Side-chain replacements in a nanobody directed at a Vibrio DUF904 protein

A phenylalanine stands among the polar side chains of a helix in the target, a DUF904 domain-containing protein from Vibrio, and offers its ring to a nanobody binder. All structures here are computed, and each outcome is judged from those models rather than measured.

Target sequence: MDMTVVNEAQKLTKLLDDLRLLESQFNSQLNKYAMDTSENDLKERQRNSVLESLTSSIASKKEEVKTQSQVVQNLIAKI

Starting nanobody: QVQLVESGGGLVQAGDSLRVSCAGSGFIFSDFFMGWFRQAPGKEREFVASISFTGITDYADSVRGRFTISRDNAESMMYLQMNSLKPEDTAVYYCAAINPGSSSTDGGGVKFYWGQGTQVTVSS

The predicted pose of the binder on its target:
């Protein structure tokens, strides 16, 4: 087996694990939604900032996964 | 625009099961985190369950092990299977769609979209 294909597939697995961790973290922040009745504009802005940061990280990680998936697919096609 | 329509609520007895559904339209369903929230009279709306676009789920402790969230992206449907229902599960259940993956270029923050709710009543 070409070790290059194996190494790139292992990188893809790591990226997928990273993405799933970010999704789990986003789910956890949703779990807190009902606790904040928005009585304080600062608290609401802090919650929104955390969710926006996770949203940005998820979008970035999705793109990394897409790119690495193409790398692996291109290597497989050469076999 | 984003539309969410819940259905399947009703009156059941303690120990029964019930499945509520949420139909989404006007958005790319598979791009959104989906969730169920509930609100009992005189109480704040509370989280019940959520499911990411790759299928990762989370549950409130009060429903873990009894409720199962699922989604069908091809049909733009989300479901909540509620088993071993208790009187304290009585509430209006709301479907939610949350956009987690877009740039926040509109300056509005993370956007939550809500359905109208479906009533679930559990009598003893």
């Amino acid at each position: 087996m070409d070790m290059t294909v194996v190494n790139e597939a292992q990188k893809l697995t790591k990226l997928l694990d990273d993405l799933r961790l970010l999704e789990s973290q986003f789910n956890s922040q949703l779990n807190k939604y009902a606790m904040d009745t928005s009585e304080n504009d600062l608290k609401e802005r802090q919650r929104n900032s955390v969710l926006e940061s996770l949203t940005s990280s998820i979008a970035s990680k999705k793109e990394e996964v897409k790119t690495q998936s193409q790398v692996v697919q291109n290597l497989i096609a050469k076999i | 625009q984003v539309q969410l329509v819940e259905s399947g609520g009703g009156l059941v007895q303690a120990g029964d099961s019930l499945r509520v559904s949420c139909a989404g339209s006007g958005f790319i369903f598979s791009d959104f985190f989906m969730g169920w929230f509930r609100q009992a009279p005189g109480k704040e709306r509370e989280f019940v369950a959520s499911i990411s676009f790759t299928g990762i789920t989370d549950y409130a402790d009060s429903v873990r092990g009894r409720f199962t969230i699922s989604r069908d992206n091809a049909e733009s449907m989300m479901y909540l299977q509620m088993n071993s229902l208790k009187p304290e599960d009585t509430a209006v259940y709301y479907c939610a769609a949350i956009n987690p993956g877009s740039s926040s270029t509109d300056g509005g923050g993370v956007k939550f979209y809500w359905g109208q709710g479906t009533q679930v009543t559990v009598s003893s």

Numbering runs sequentially along each chain, without an antibody scheme. The target's phenylalanine, Phe26, forms a hydrophobic patch with Leu30 and Ile58, bordered by Glu23, Asn27 and Asn31. The binder's CDR1 and CDR3 cover the patch, while CDR2 follows the polar border. Each trial is compared with the parent sequence, the best design up to that point.

The verdict on G107R is unchanged predicted binding. Neither glycine nor arginine makes a lasting contact from this CDR3 position, although the binder's Phe112 loses touch with target Tyr33. The parent sequence stays.

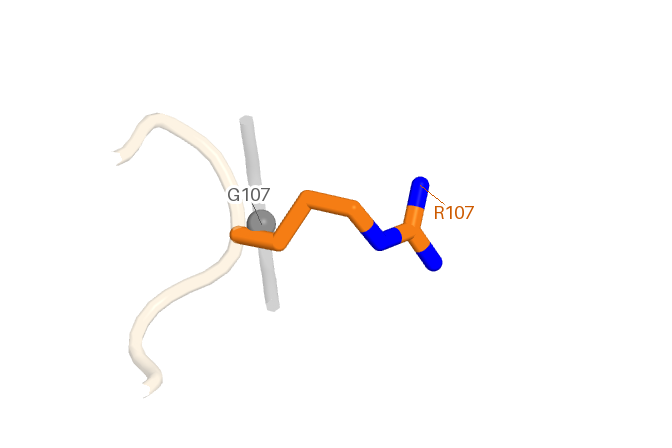
G107R, with no target residue near enough to draw; close-ups show old side chains in gray, new ones in orange and target residues in blue. The close-ups each come from a single predicted structure, whose polar contacts are dashed; the discussion ignores those that don't recur across predictions.

F53Y+P100S leaves the modelled hold on the target as it was. In CDR2, Tyr53 gains a hydrogen bond to target Glu23 and still meets Lys62, but leaves Ile58. In CDR3, Ser100 gives up proline's contact with target Phe26 and its backbone hydrogen bond to Thr55. Gains and losses may cancel, and neither replacement is kept.

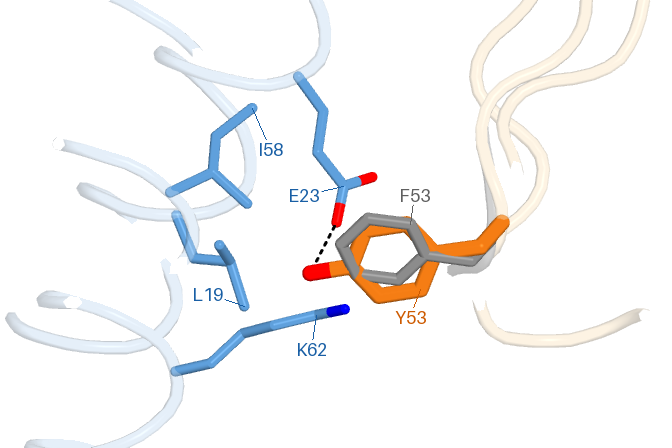
F53Y beside target Leu19, Glu23, Ile58 and Lys62.

The affinity of F53N+D58K is estimated to be far lower than that of the parent sequence, and no reliable complex emerges. Asparagine removes the ring lying against target Glu23, Ile58 and Lys62, while lysine reverses the charge of a CDR2 residue that hydrogen-bonds to target Asn31. Either could be responsible.

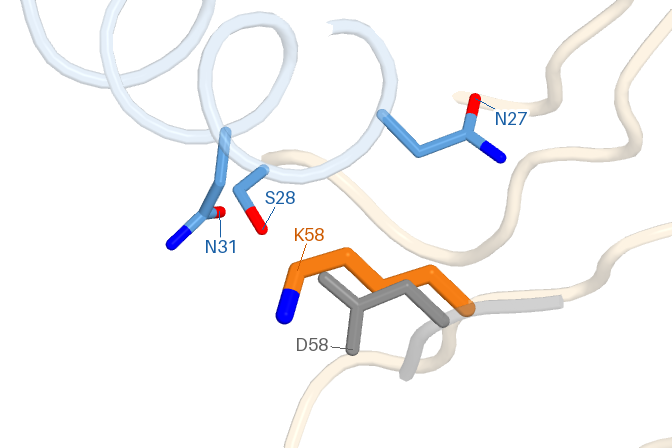
D58K beside target Asn27, Ser28 and Asn31.

S52R+G101H greatly weakens predicted affinity, leaving the binder's placement uncertain. The binder's Gly101 only brushes target Thr55 and Ala59, whereas its Ser52 hydrogen-bonds to Glu23. Arginine might seem a natural partner for that glutamate, but may not fit the space a serine occupies; the histidine could also contribute.

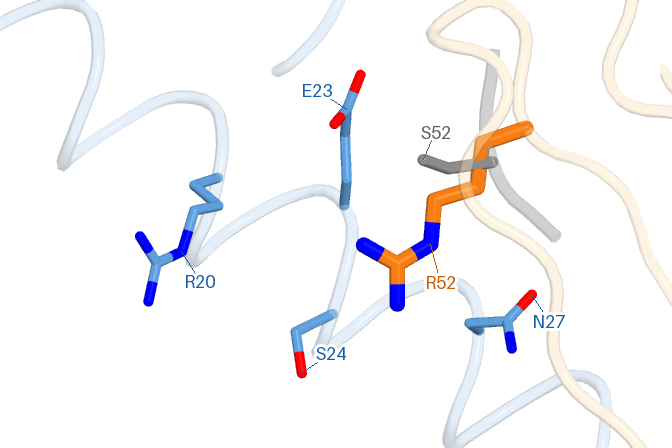
S52R beside target Arg20, Glu23, Ser24 and Asn27.

With I56V+P100V in place, predicted binding rises. In CDR2, Val56 loses contact with target Glu23 but retains Arg20, Ser24 and a backbone hydrogen bond to Asn27. Val100 trades proline's backbone hydrogen bond for packing against target Thr55 and Ile58, while still meeting Phe26. Fuller coverage of the patch is a plausible reason, though the replacements are not tested separately. Both enter the parent sequence.

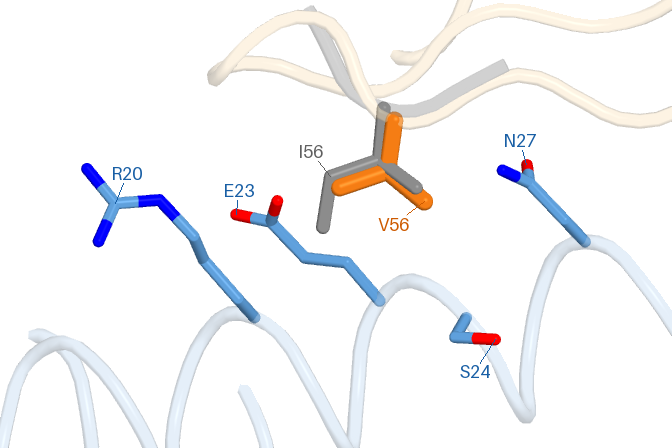
I56V beside target Arg20, Glu23, Ser24 and Asn27.

For G101A+F112W, the computed verdict is unchanged binding. In CDR3, Ala101 loses glycine's faint contacts, and Trp112 keeps target Leu30 and Tyr33 but not Met35. The larger ring brings no evident advantage, and the pair is set aside.

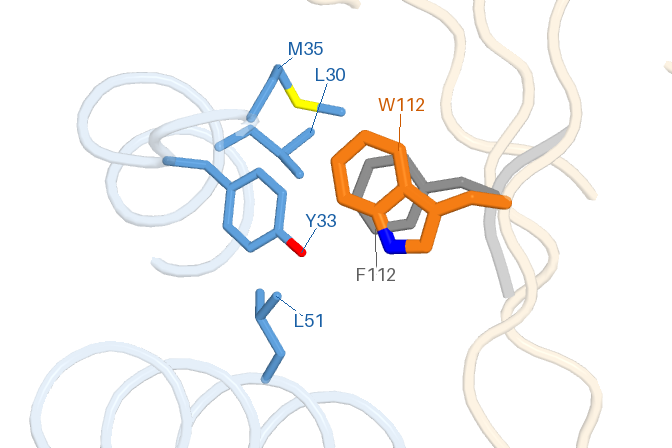
F112W beside target Leu30, Tyr33, Met35 and Leu51.

Y59S+S102R leaves the predicted grip much as before. Binder position 59 hydrogen-bonds to target Asn31 through its backbone, which serine does just as tyrosine did. Arg102 in CDR3 merely grazes target Thr55 and Ala59. The parent sequence is retained.

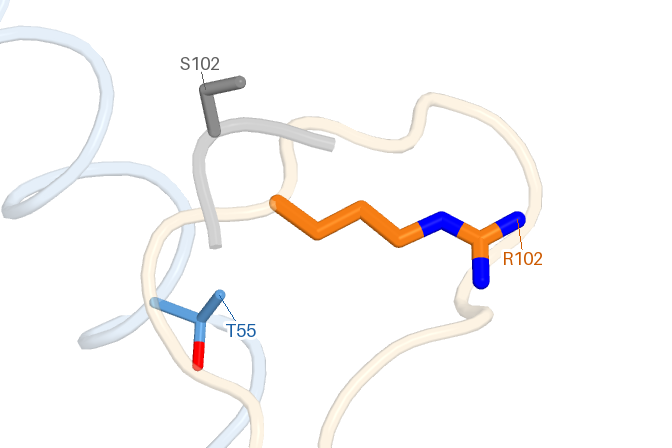
S102R near target Thr55, with the old binder superposed on the new pose.

The F33R variant is estimated to bind far more weakly than the parent sequence, with no dependable pose. Phe33 of CDR1 rests against target Glu23, Phe26, Asn27 and Ile58. This single replacement suggests that a flat, nonpolar ring suits the spot much better than a flexible, charged chain, despite the nearby glutamate.

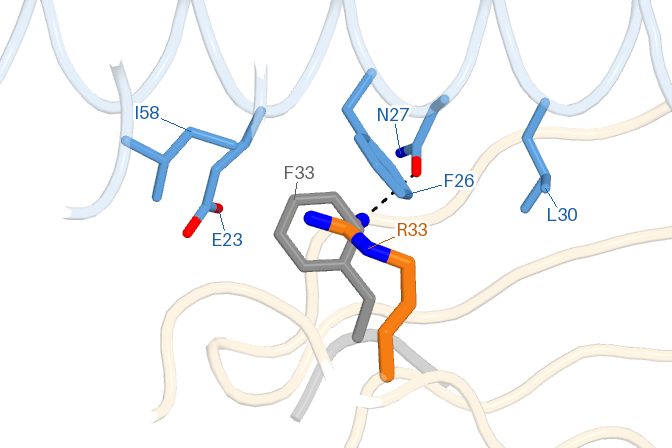
F33R beside target Glu23, Phe26, Asn27, Leu30 and Ile58.

F53L+G107R improves predicted affinity. Leu53 keeps only target Lys62 of the ring's former partners, but the neighbouring binder residue Thr54 gains contact with Leu19 and a backbone hydrogen bond to Glu23. Arg107 remains free of the target and made no difference alone in an earlier parent, so leucine is the likelier contributor, perhaps by letting CDR2 settle closer. Both are carried forward.

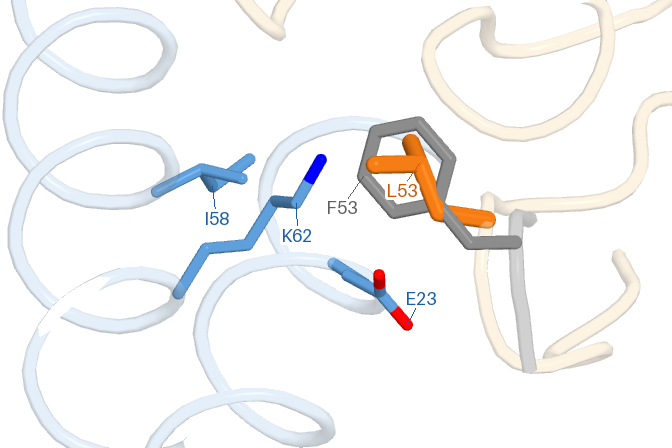
F53L beside target Glu23, Ile58 and Lys62.

With F33V+S104A, predicted binding falls steeply and the model cannot place the binder convincingly. Ser104 of CDR3 has no stable contact to lose, so suspicion rests on valine, which is probably too short to span target Phe26 and Ile58 as the ring does.

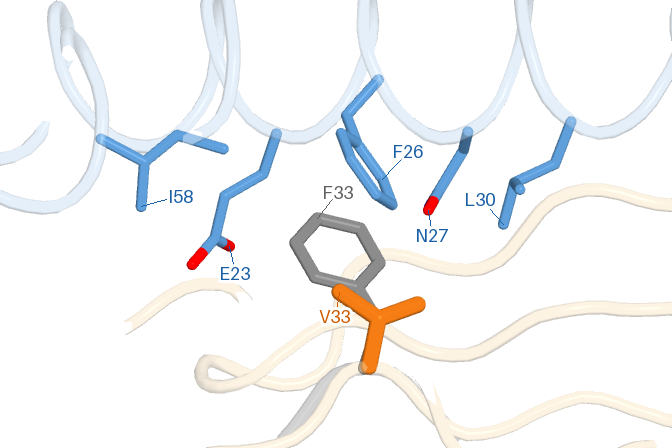
F33V beside target Glu23, Phe26, Asn27, Leu30 and Ile58.

The verdict on F33L+D58H is greatly reduced predicted binding, again without a trustworthy complex. The binder gives up both its CDR1 ring and the carboxylate that bonds to target Asn31, so the loss cannot be assigned to either.

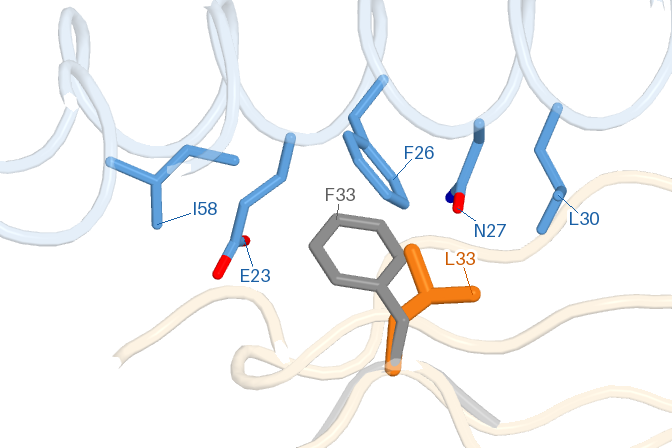
F33L beside target Glu23, Phe26, Asn27, Leu30 and Ile58.

F33L+R107H leaves the modelled hold looser. Here the structure is interpretable: binder Leu33 reaches target Phe26 but no longer Glu23, Asn27 or Ile58, and binder Thr54 loses a backbone hydrogen bond to Arg20. His107 stays clear of the target, as arginine did. Leucine appears to supply greasiness without the breadth of a ring.

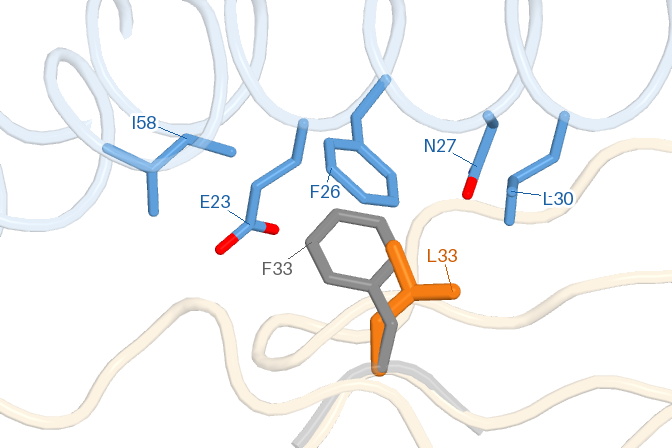
F33L amid target Glu23, Phe26, Asn27, Leu30 and Ile58.

The estimated affinity of F33L+G109F is far below that of the parent sequence, and its pose is unresolved. Gly109 of CDR3 lies just within reach of target Glu52. A bulky ring there may crowd the target or distort the loop, compounding the likely cost of Leu33.

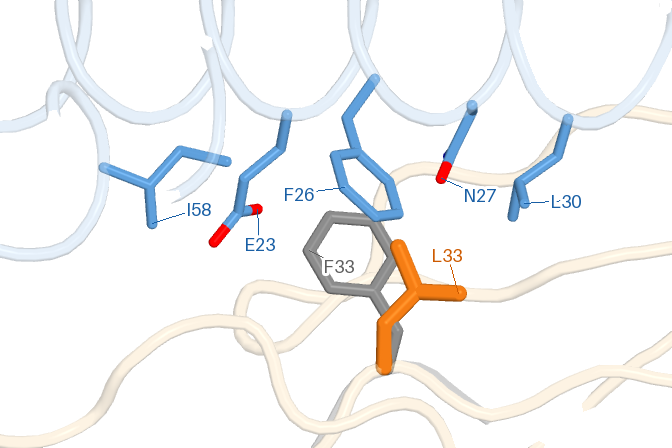
F33L surrounded by target Glu23, Phe26, Asn27, Leu30 and Ile58.

S50T+T57H weakens computed affinity. In CDR2, Thr50 preserves serine's hydrogen bond to target Asn27 and adds packing against Asn27 and Leu30, while His57, like the threonine before it, scarcely reaches Asn27. These contacts do not explain the decline, and the pair is dropped.

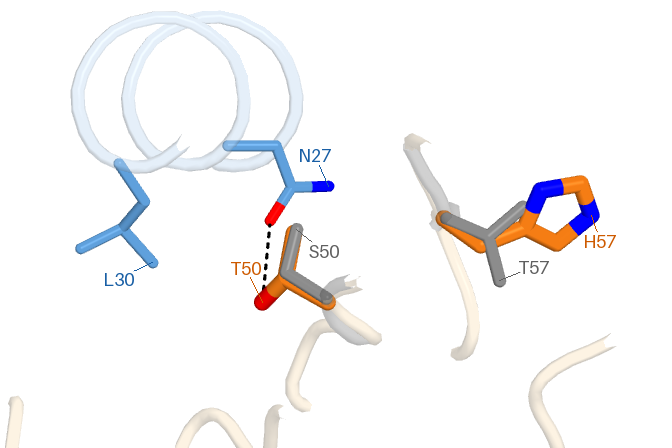
S50T+T57H beside target Asn27 and Leu30.

With L53Y+T54I, expected binding falls sharply and no credible arrangement is found. The binder's Thr54 hydrogen-bonds to target Arg20 and Glu23 through both side chain and backbone, and isoleucine lacks the hydroxyl. Since Tyr53 was tolerated in an earlier variant, losing that hydroxyl is the more probable cause.

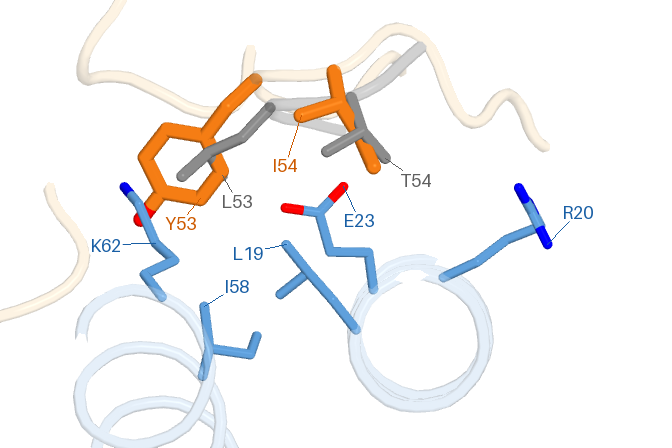
L53Y+T54I beside target Leu19, Arg20, Glu23, Ile58 and Lys62.

For I51L+V100S, the verdict is much reduced predicted binding. Position 51 in CDR2 stays marginal to target Asn27, but Ser100 abandons Phe26 and only skims Thr55, Ile58 and Lys62. The salt bridge from binder Asp31 to target Lys62 also disappears. Serine was tolerated in place of proline alongside F53Y, so the drop may reflect losing valine's fuller packing, or an effect of Leu51.

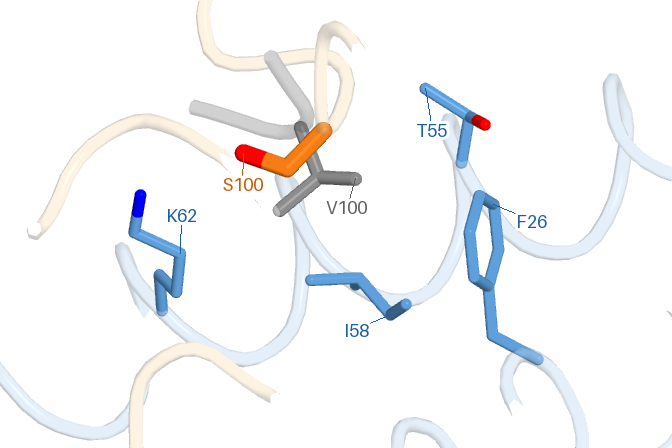
V100S beside target Phe26, Thr55, Ile58 and Lys62.

K111P leaves the predicted hold tighter. Lys111 of CDR3 has no steady partner, whereas proline rests against Arg45 in a target loop. The binder's Ser104 gains a backbone hydrogen bond to Arg45, and its Thr105 meets target Glu52. Proline may stiffen CDR3 in a suitable shape, and it removes a positive charge near Arg45, although binder Arg107 now approaches that like charge. The replacement is kept.

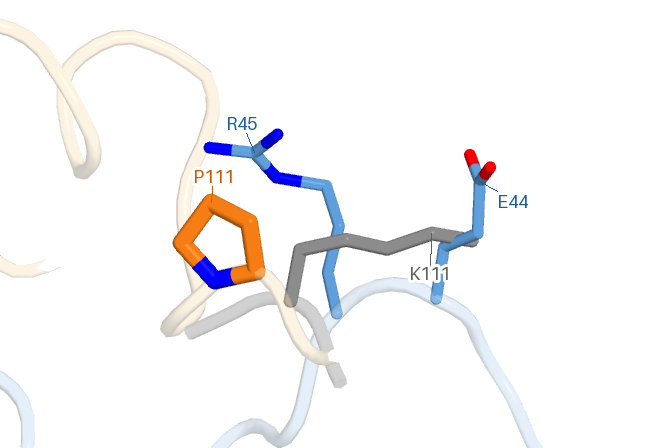
K111P beside target Glu44 and Arg45.

The best design overall carries F53L+I56V+P100V+G107R+K111P. It is predicted to bind far better than the starting nanobody, with a confidently modelled interface in which binder Val110 and Phe112 make backbone-to-backbone hydrogen bonds with target Gln46 and Glu44, respectively.

Final nanobody: QVQLVESGGGLVQAGDSLRVSCAGSGFIFSDFFMGWFRQAPGKEREFVASISLTGVTDYADSVRGRFTISRDNAESMMYLQMNSLKPEDTAVYYCAAINVGSSSTDRGGVPFYWGQGTQVTVSS

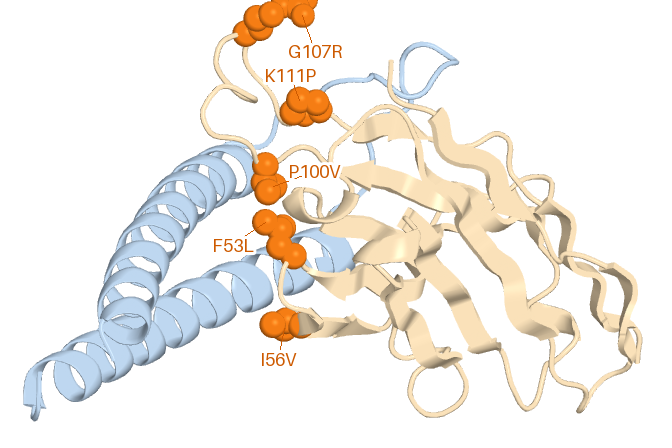
The final complex, with the target in pale blue, the binder in pale orange and side chains that differ from the start as orange spheres.

The predictions favor nonpolar cover over the target's Phe26, Leu30 and Ile58, supplied by binder Phe33 and Val100 together with Ile98 and Phe112. Along the target's Arg20, Glu23, Asn27 and Asn31, they favor keeping the compact hydrogen-bonding side chains of binder Ser50, Ser52, Thr54 and Asp58, though these are only ever changed in pairs with other positions. The best model also has moderately sized aliphatic residues at binder positions 53 and 56, an aspartate at 31 facing target Lys62, and a proline at 111 against target Arg45.

The same predictions argue against replacing the binder's Phe33 with a charged or aliphatic side chain, since every such variant fares worse. More tentatively, they discourage long basic residues at 52 and 58, loss of the hydroxyl at 54, a small polar residue in place of Val100, and bulk at 109.